Researcher: The target is the bromodomain of BAZ1A (UniProt Q9NRL2): GGVHELSAFEQLVVELVRHDDSWPFLKLVSKIQVPDYYDIIKKPIALNIIREKVNKCEYKLASEFIDDIELMFSNCFEYNPRNTSEAKAGTRLQAFFHIQAQKL

The starting antibody Fv, numbered sequentially along each of its heavy (HC) and light (LC) chains, is: VH: QVQLQESGPGLVKPSQTLSLTCTVSGYSISSGYYWHWIRQHPGKGLEWIGSIHRSGDTDYNPSLKSLVTISADTSKNQFSLKLSSVTAADTAVYYCARTDYDWGSHRYGMDVWGQGTTVTVSS VL: DIQMTQSPSSVSASVGDRVTITCKASQSISSYVAWYQQKPGKAPEPLIYDASSLESGVPSRFSGSGSGTDFTLTISSLQPEDFATYYCQQFYSTPYTFGQGTKLEIK

Backbone model:
Amino acid sequence: GGVHELSAFEQLVVELVRHDDSWPFLKLVSKIQVPDYYDIIKKPIALNIIREKVNKCEYKLASEFIDDIELMFSNCFEYNPRNTSEAKAGTRLQAFFHIQAQKL
Amino acid sequence: QVQLQESGPGLVKPSQTLSLTCTVSGYSISSGYYWHWIRQHPGKGLEWIGSIHRSGDTDYNPSLKSLVTISADTSKNQFSLKLSSVTAADTAVYYCARTDYDWGSHRYGMDVWGQGTTVTVSS
Amino acid sequence: DIQMTQSPSSVSASVGDRVTITCKASQSISSYVAWYQQKPGKAPEPLIYDASSLESGVPSRFSGSGSGTDFTLTISSLQPEDFATYYCQQFYSTPYTFGQGTKLEIK
Repeated sequence: GGVHELSAFEQLVVELVRHDDSWPFLKLVSKIQVPDYYDIIKKPIALNIIREKVNKCEYKLASEFIDDIELMFSNCFEYNPRNTSEAKAGTRLQAFFHIQAQKL
Repeated sequence: QVQLQESGPGLVKPSQTLSLTCTVSGYSISSGYYWHWIRQHPGKGLEWIGSIHRSGDTDYNPSLKSLVTISADTSKNQFSLKLSSVTAADTAVYYCARTDYDWGSHRYGMDVWGQGTTVTVSS
Repeated sequence: DIQMTQSPSSVSASVGDRVTITCKASQSISSYVAWYQQKPGKAPEPLIYDASSLESGVPSRFSGSGSGTDFTLTISSLQPEDFATYYCQQFYSTPYTFGQGTKLEIK
């Protein structure tokens, strides 16, 4: 992870946050709004946390960065049935991410 | 000043296809998040028919089975509803509506509605 | 399908009264609820999104609350223009079902 790689991670996270399907993923799921979420999802993660890890240079390899983003989507699909608004947003944002990740 | 206006025939015969168009002015349909069709039967509440996402993906009420098609025409700034094999039970006021997305405050509510158009299915 | 059950079906009230309308989902739906006002012969008008956020231009006497399964619309001091039918709608999962409506009438 040189300076260019860290800049690429930051740019990709910014693109994800700006996407109109990012709304389920901006912050960790609220336990008040979704009481059983943390009973089911063992490794919660969100875009704000991933962005902070990029800022702190916690990713040593591009694969570690990609794994966190894929975990975010996997959590969405594990918790949410296919016909939910969150799963639909996740499907579209993941497709966008796969396109953007080719630049890494 | 976003405005939505439904248009189409007010009278349709049983077994025919009901076709409605929603014309959007003051806003590009390609900029929206979701575009919806909703109906309200006489003396009853509201029923969601289906939606089209800006990507072209569609979602339909399973109660309408495979009878419904929603499509968009960005060059005309319109989206449309087709409901095949209609019966008297499809008599209703039909509305089109928008869900917009404001970055940082997600919204799935229907924030702009058309005026509605009455469709009667009768022989 | 998620059923949205409103209570009461109708309410008679006077100008100045506080009115509370509830909407109960048949399963947990987070905060994914909107509220609409509909006057006779008119399209529904948006009031509340995301359970508690006021739509632009909606008077502050309207408020929404709740998460999970139980949601409430409150009108703190009724005005003459508030007599209408009110609907909740969930947007957690398709089909995006509406409540059956609550008719608010002049006492």

Modeller: Every structure here, and every gain, loss or tie, comes from computation rather than measurement.

Researcher: What do HC Asp102Tyr and LC Tyr92Trp do together?

Modeller: They are predicted to be tolerated without benefit, so the starting design remains the current lead. Like the tyrosine, LC Trp92 rests against target Thr84 and forms a backbone hydrogen bond with Ser85. Its larger ring also reaches target Tyr79. Neither residue at HC 102 makes lasting contact.

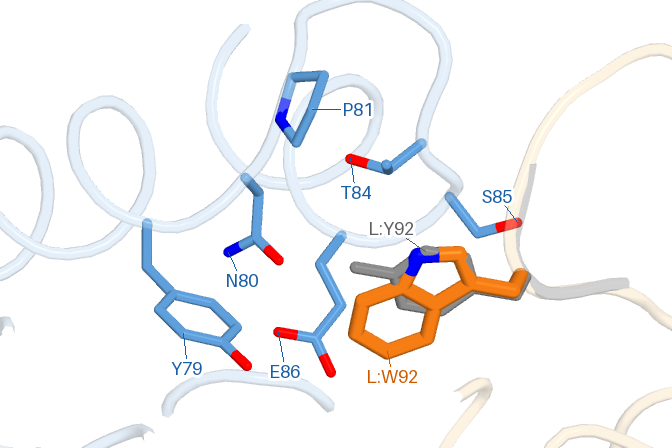
LC Tyr92Trp near target Tyr79, Thr84 and Ser85, with the old side chain gray, the new one orange and the target residues blue. Throughout, dashed lines are the polar contacts of just the one model drawn; only those that persist from model to model count as bonds in the text.

Researcher: And HC Asp102Tyr with LC Asp50Tyr?

Modeller: That design ranks far lower and is dropped. Neither aspartate steadily contacts the target, and the mutant complex cannot be modelled reliably, so contacts offer no explanation. Since HC Asp102Tyr is tolerated in the previous pairing, suspicion falls on LC Asp50Tyr, though it is not isolated.

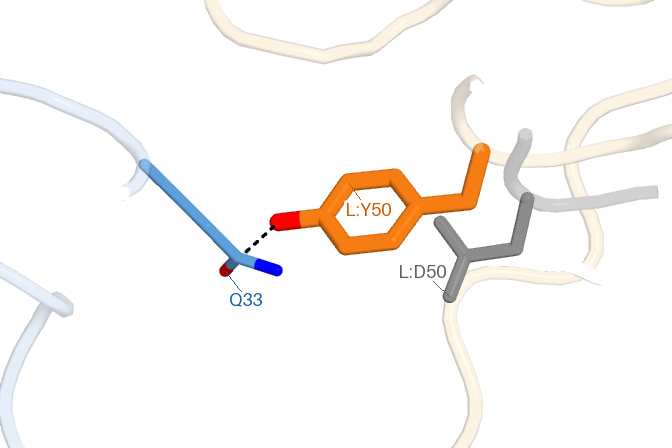
LC Asp50Tyr with target Gln33.

Researcher: What if HC Asp102Tyr accompanies LC Thr94Glu?

Modeller: The pair is expected to reduce affinity and is not kept. LC Glu94 preserves the backbone hydrogen bonds to target Asn83 and adds packing and a salt bridge with Lys88, while HC 102 stays disengaged. Target Lys88 already pairs with HC Asp59, so another acid may add little, but the contacts do not explain the loss.

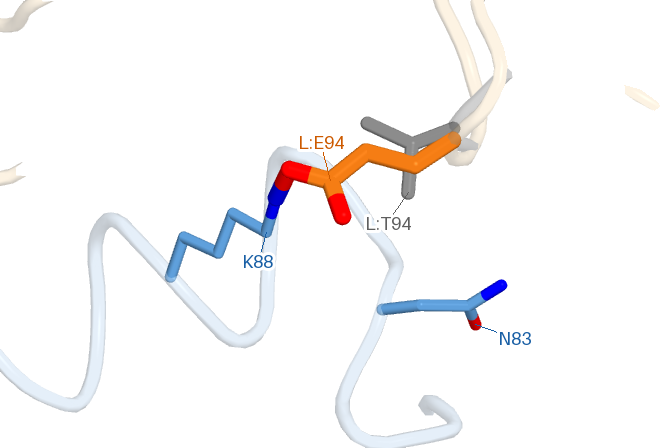
LC Thr94Glu with target Asn83 and Lys88.

Researcher: How about HC Tyr108Phe, HC Met110Leu and LC Ser93Ala?

Modeller: This design is predicted to be advantageous and becomes the current lead. Without its hydroxyl, the HC 108 ring still lies against target Trp23 and now also meets Ser85. LC Ala93 touches target Asn83 and Thr84 as serine does, and HC 110 has no steady contact either way. A less polar ring may suit the tryptophan's surroundings, but this comparison cannot apportion credit.

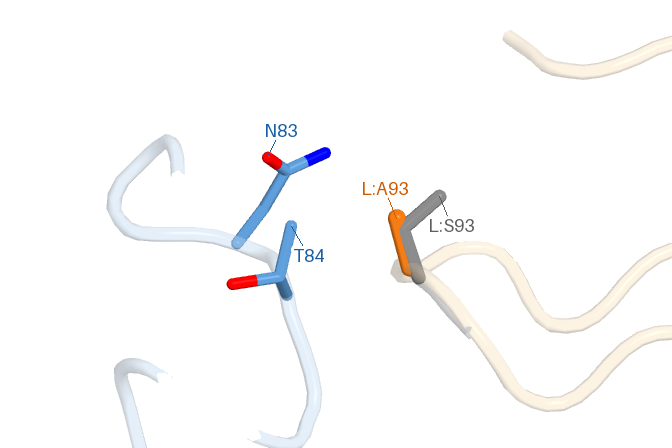
LC Ser93Ala with target Asn83 and Thr84.

Researcher: What happens with the reversal LC Ala93Ser alone?

Modeller: It ranks about level, so alanine stays. Both residues contact target Asn83 and Thr84. Elsewhere, HC Arg54 gains packing against target Asp20, and LC Ser31 and Ser67 reach target Gln33, without net benefit. This suggests the preceding gain comes from one or both HC mutations.

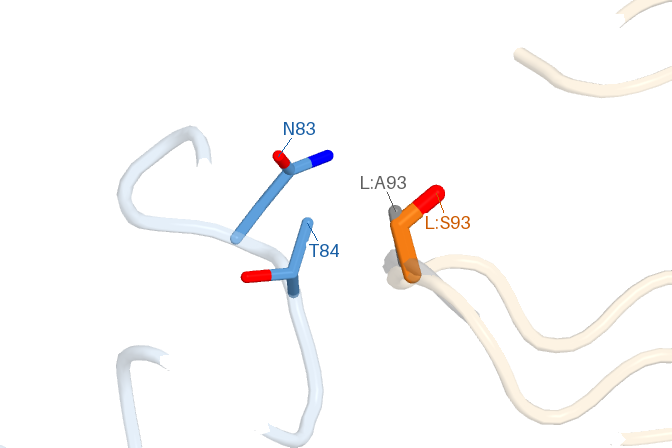
LC Ala93Ser beside target Asn83 and Thr84.

Researcher: What about HC His106Phe, LC Ser30Arg and LC Ser31Thr?

Modeller: They are expected to enhance affinity slightly, and all enter the current lead. Where LC Ser30 only grazes target Val34, the longer, positive arginine lies against it and forms a salt bridge with Glu86. HC Phe106 keeps histidine's contact with target Trp23, and LC Thr31 newly brushes target Gln33. The charge pair plausibly helps, although its contribution is not separated.

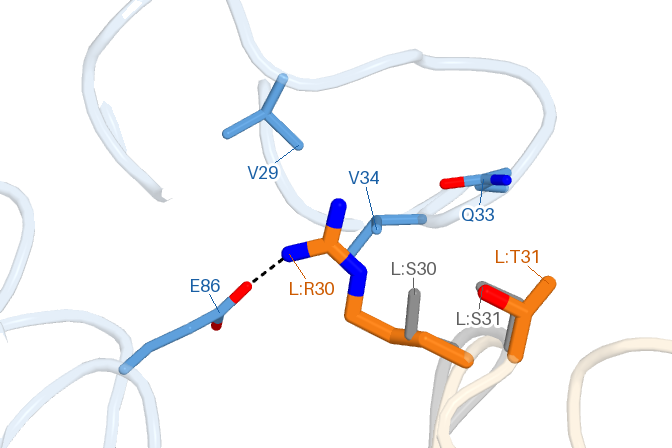
LC Ser30Arg and Ser31Thr with target Gln33, Val34 and Glu86.

Researcher: And HC Ser105Thr with LC Glu55Gln and LC Phe91Trp?

Modeller: Predicted affinity is essentially unchanged, and the current lead stands. HC 105 loses a marginal contact with target Trp23, and LC 55 has no steady partner before or after. LC 91 bonds to target Ser85 through its backbone, which either aromatic residue supplies.

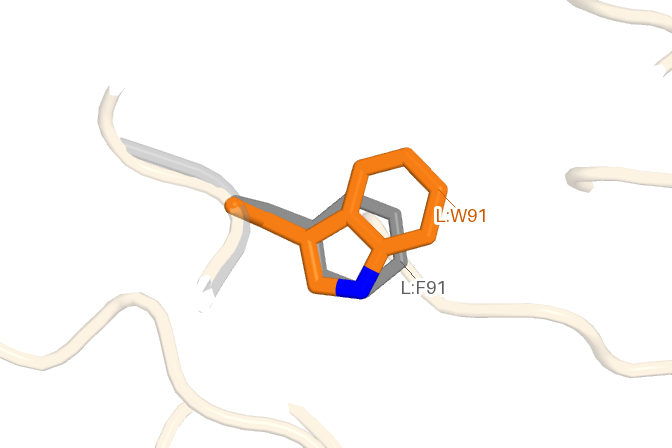
LC Phe91Trp, with no target residue near enough to show.

Researcher: What does HC Ser105Thr do by itself?

Modeller: It is predicted to be tolerated, but brings no advantage and is left out. The faint touch on target Trp23 again disappears, so it probably matters little. Elsewhere, LC Arg30 gains a hydrogen bond to target Asn80, while LC Thr94 loses one to the backbone of target Asn83.

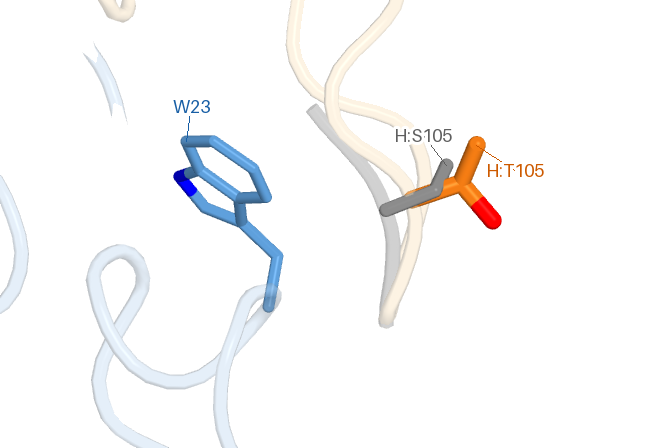
HC Ser105Thr with target Trp23.

Researcher: How do HC Asp59Gln, Tyr101Lys and Phe108Leu fare together?

Modeller: They are predicted to be damaging and are discarded. HC Gln59 trades the salt bridge with target Lys88 for a hydrogen bond. HC Lys101 still meets target Asp20, and HC Leu108 target Trp23. HC Tyr33 loses its packing against target Asp20 but bonds to Arg92, and LC Arg30 adds packing against target Glu86. Removing a charge pair or either aromatic ring could account for the decline.

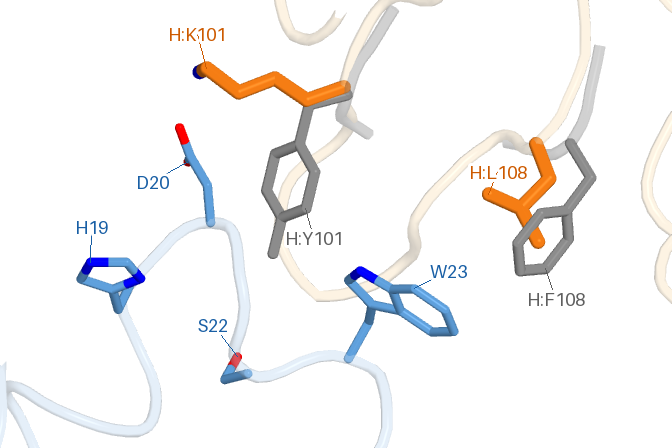
HC Tyr101Lys and Phe108Leu with target Asp20 and Trp23.

Researcher: And LC Glu55Gln on its own?

Modeller: The design ties with the current lead, which stays. Neither side chain holds a target contact, consistent with this charge mattering little.

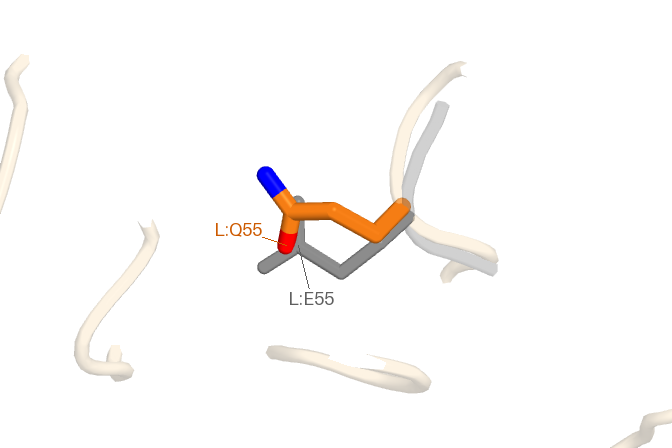
LC Glu55Gln, with no target residue within drawing distance.

Researcher: What about LC Glu55Gln plus LC Phe91Trp?

Modeller: The pair ranks slightly higher, and both are carried forward. LC 55 remains disengaged, and LC Trp91 keeps the backbone bond to target Ser85, so these contacts do not explain the gain. As LC Glu55Gln alone is neutral, the tryptophan or the combination seems responsible. The benefit looks fragile, since it vanishes alongside HC Ser105Thr.

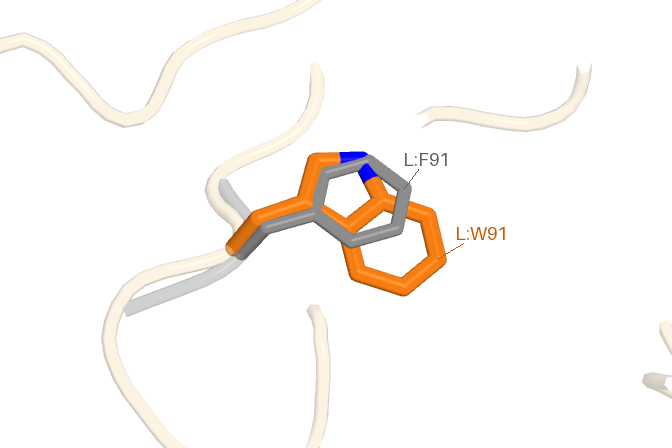
LC Phe91Trp, with no target residue close enough to appear.

Researcher: What does HC Trp103Gln do?

Modeller: It is expected to leave affinity about the same, so tryptophan remains. Glutamine retains the hydrogen bond to target Val17's backbone and the contact with Arg18, but gives up packing against Val17 and Leu26. HC Tyr33, Arg54 and Phe106 gain packing, while LC Thr94 loses a bond to target Asn83. Both side chains carry an NH donor, which may matter more here than bulk.

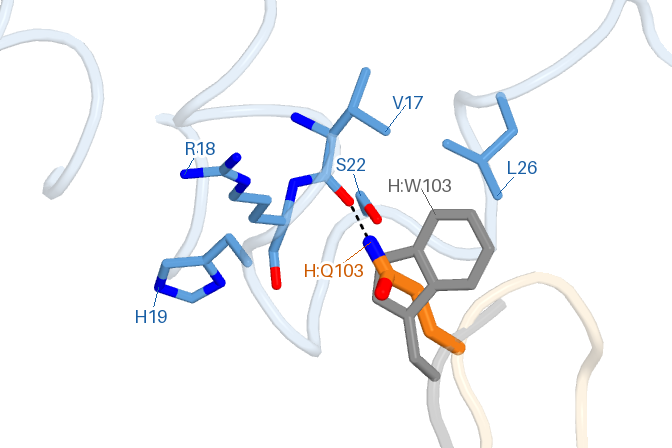
HC Trp103Gln with target Val17, Arg18 and Leu26.

Researcher: How about HC Asp102Glu, HC Leu110Met and LC Thr31Asn?

Modeller: This design ranks lower and is set aside. Neither HC position engages the target before or after, and LC 31 still only skims target Gln33. HC Phe108 loses contact with target Ser85, although HC Asp57 gains a salt bridge with target Arg92. HC Leu110 might support the loop's shape, but any of these mutations could be responsible.

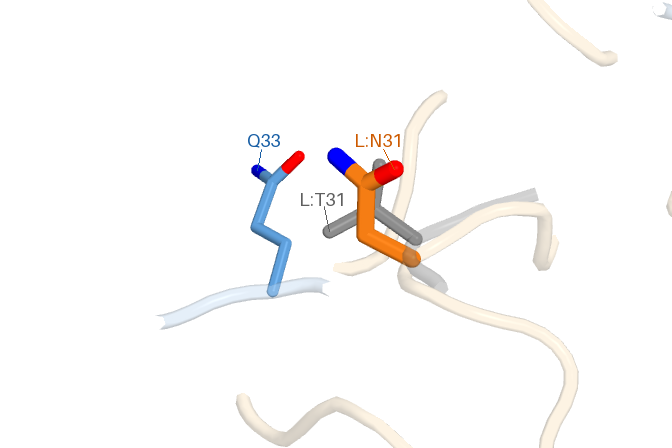
LC Thr31Asn with target Gln33.

Researcher: And HC Phe106Leu?

Modeller: Reduced affinity is expected, so phenylalanine stays. Leucine still touches target Trp23, but HC Trp103 loses packing against target Val17 and Arg18, and LC Thr94 loses a bond to target Asn83. HC Tyr101 gains one to target Asp20's backbone. The flat ring may brace the surrounding loop better than a branched side chain.

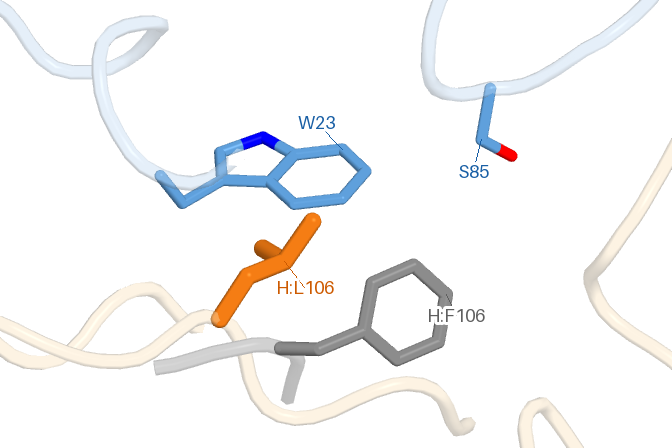
HC Phe106Leu with target Trp23 and Ser85.

Researcher: Which design is best overall?

Modeller: The current lead, carrying HC His106Phe, Tyr108Phe and Met110Leu with LC Ser30Arg, Ser31Thr, Glu55Gln, Phe91Trp and Ser93Ala. It ranks far higher than the start, with a confidently predicted interface: VH: QVQLQESGPGLVKPSQTLSLTCTVSGYSISSGYYWHWIRQHPGKGLEWIGSIHRSGDTDYNPSLKSLVTISADTSKNQFSLKLSSVTAADTAVYYCARTDYDWGSFRFGLDVWGQGTTVTVSS VL: DIQMTQSPSSVSASVGDRVTITCKASQSIRTYVAWYQQKPGKAPEPLIYDASSLQSGVPSRFSGSGSGTDFTLTISSLQPEDFATYYCQQWYATPYTFGQGTKLEIK

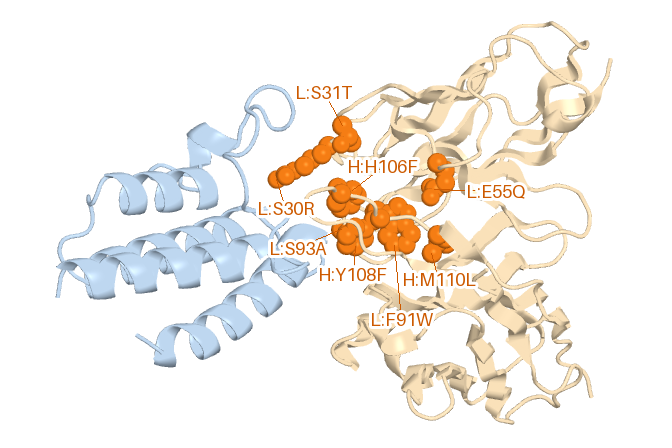
The whole final complex, with the target pale blue, the binder pale orange and the mutated side chains as orange spheres.

Researcher: What does this target want from a binder?

Modeller: The predictions favor phenylalanines at HC 106 and 108 against target Trp23, with complementary charges around them: HC Arg54 for target Asp20, HC Asp59 for target Lys88, and LC Arg30 for target Glu86. HC 103 accepts either hydrogen-bond donor tried, and LC 93 either small residue.

The backbone of LC 91, 92 and 94 grips target Asn83 and Ser85. Further modelled hydrogen bonds, from positions never mutated, link HC Tyr33 to target Asp21 and Trp23, HC Tyr34 and His53 to target Arg92, and LC Tyr32 and Tyr96 to target Glu86 and Ser85, respectively.

The predictions disfavor leucine at HC 106. Evidence from combinations also argues against LC Tyr50 or Glu94 alongside HC Tyr102, against removing the HC 59 charge together with the HC 101 and 108 rings, and against HC Glu102 and Met110 with LC Asn31.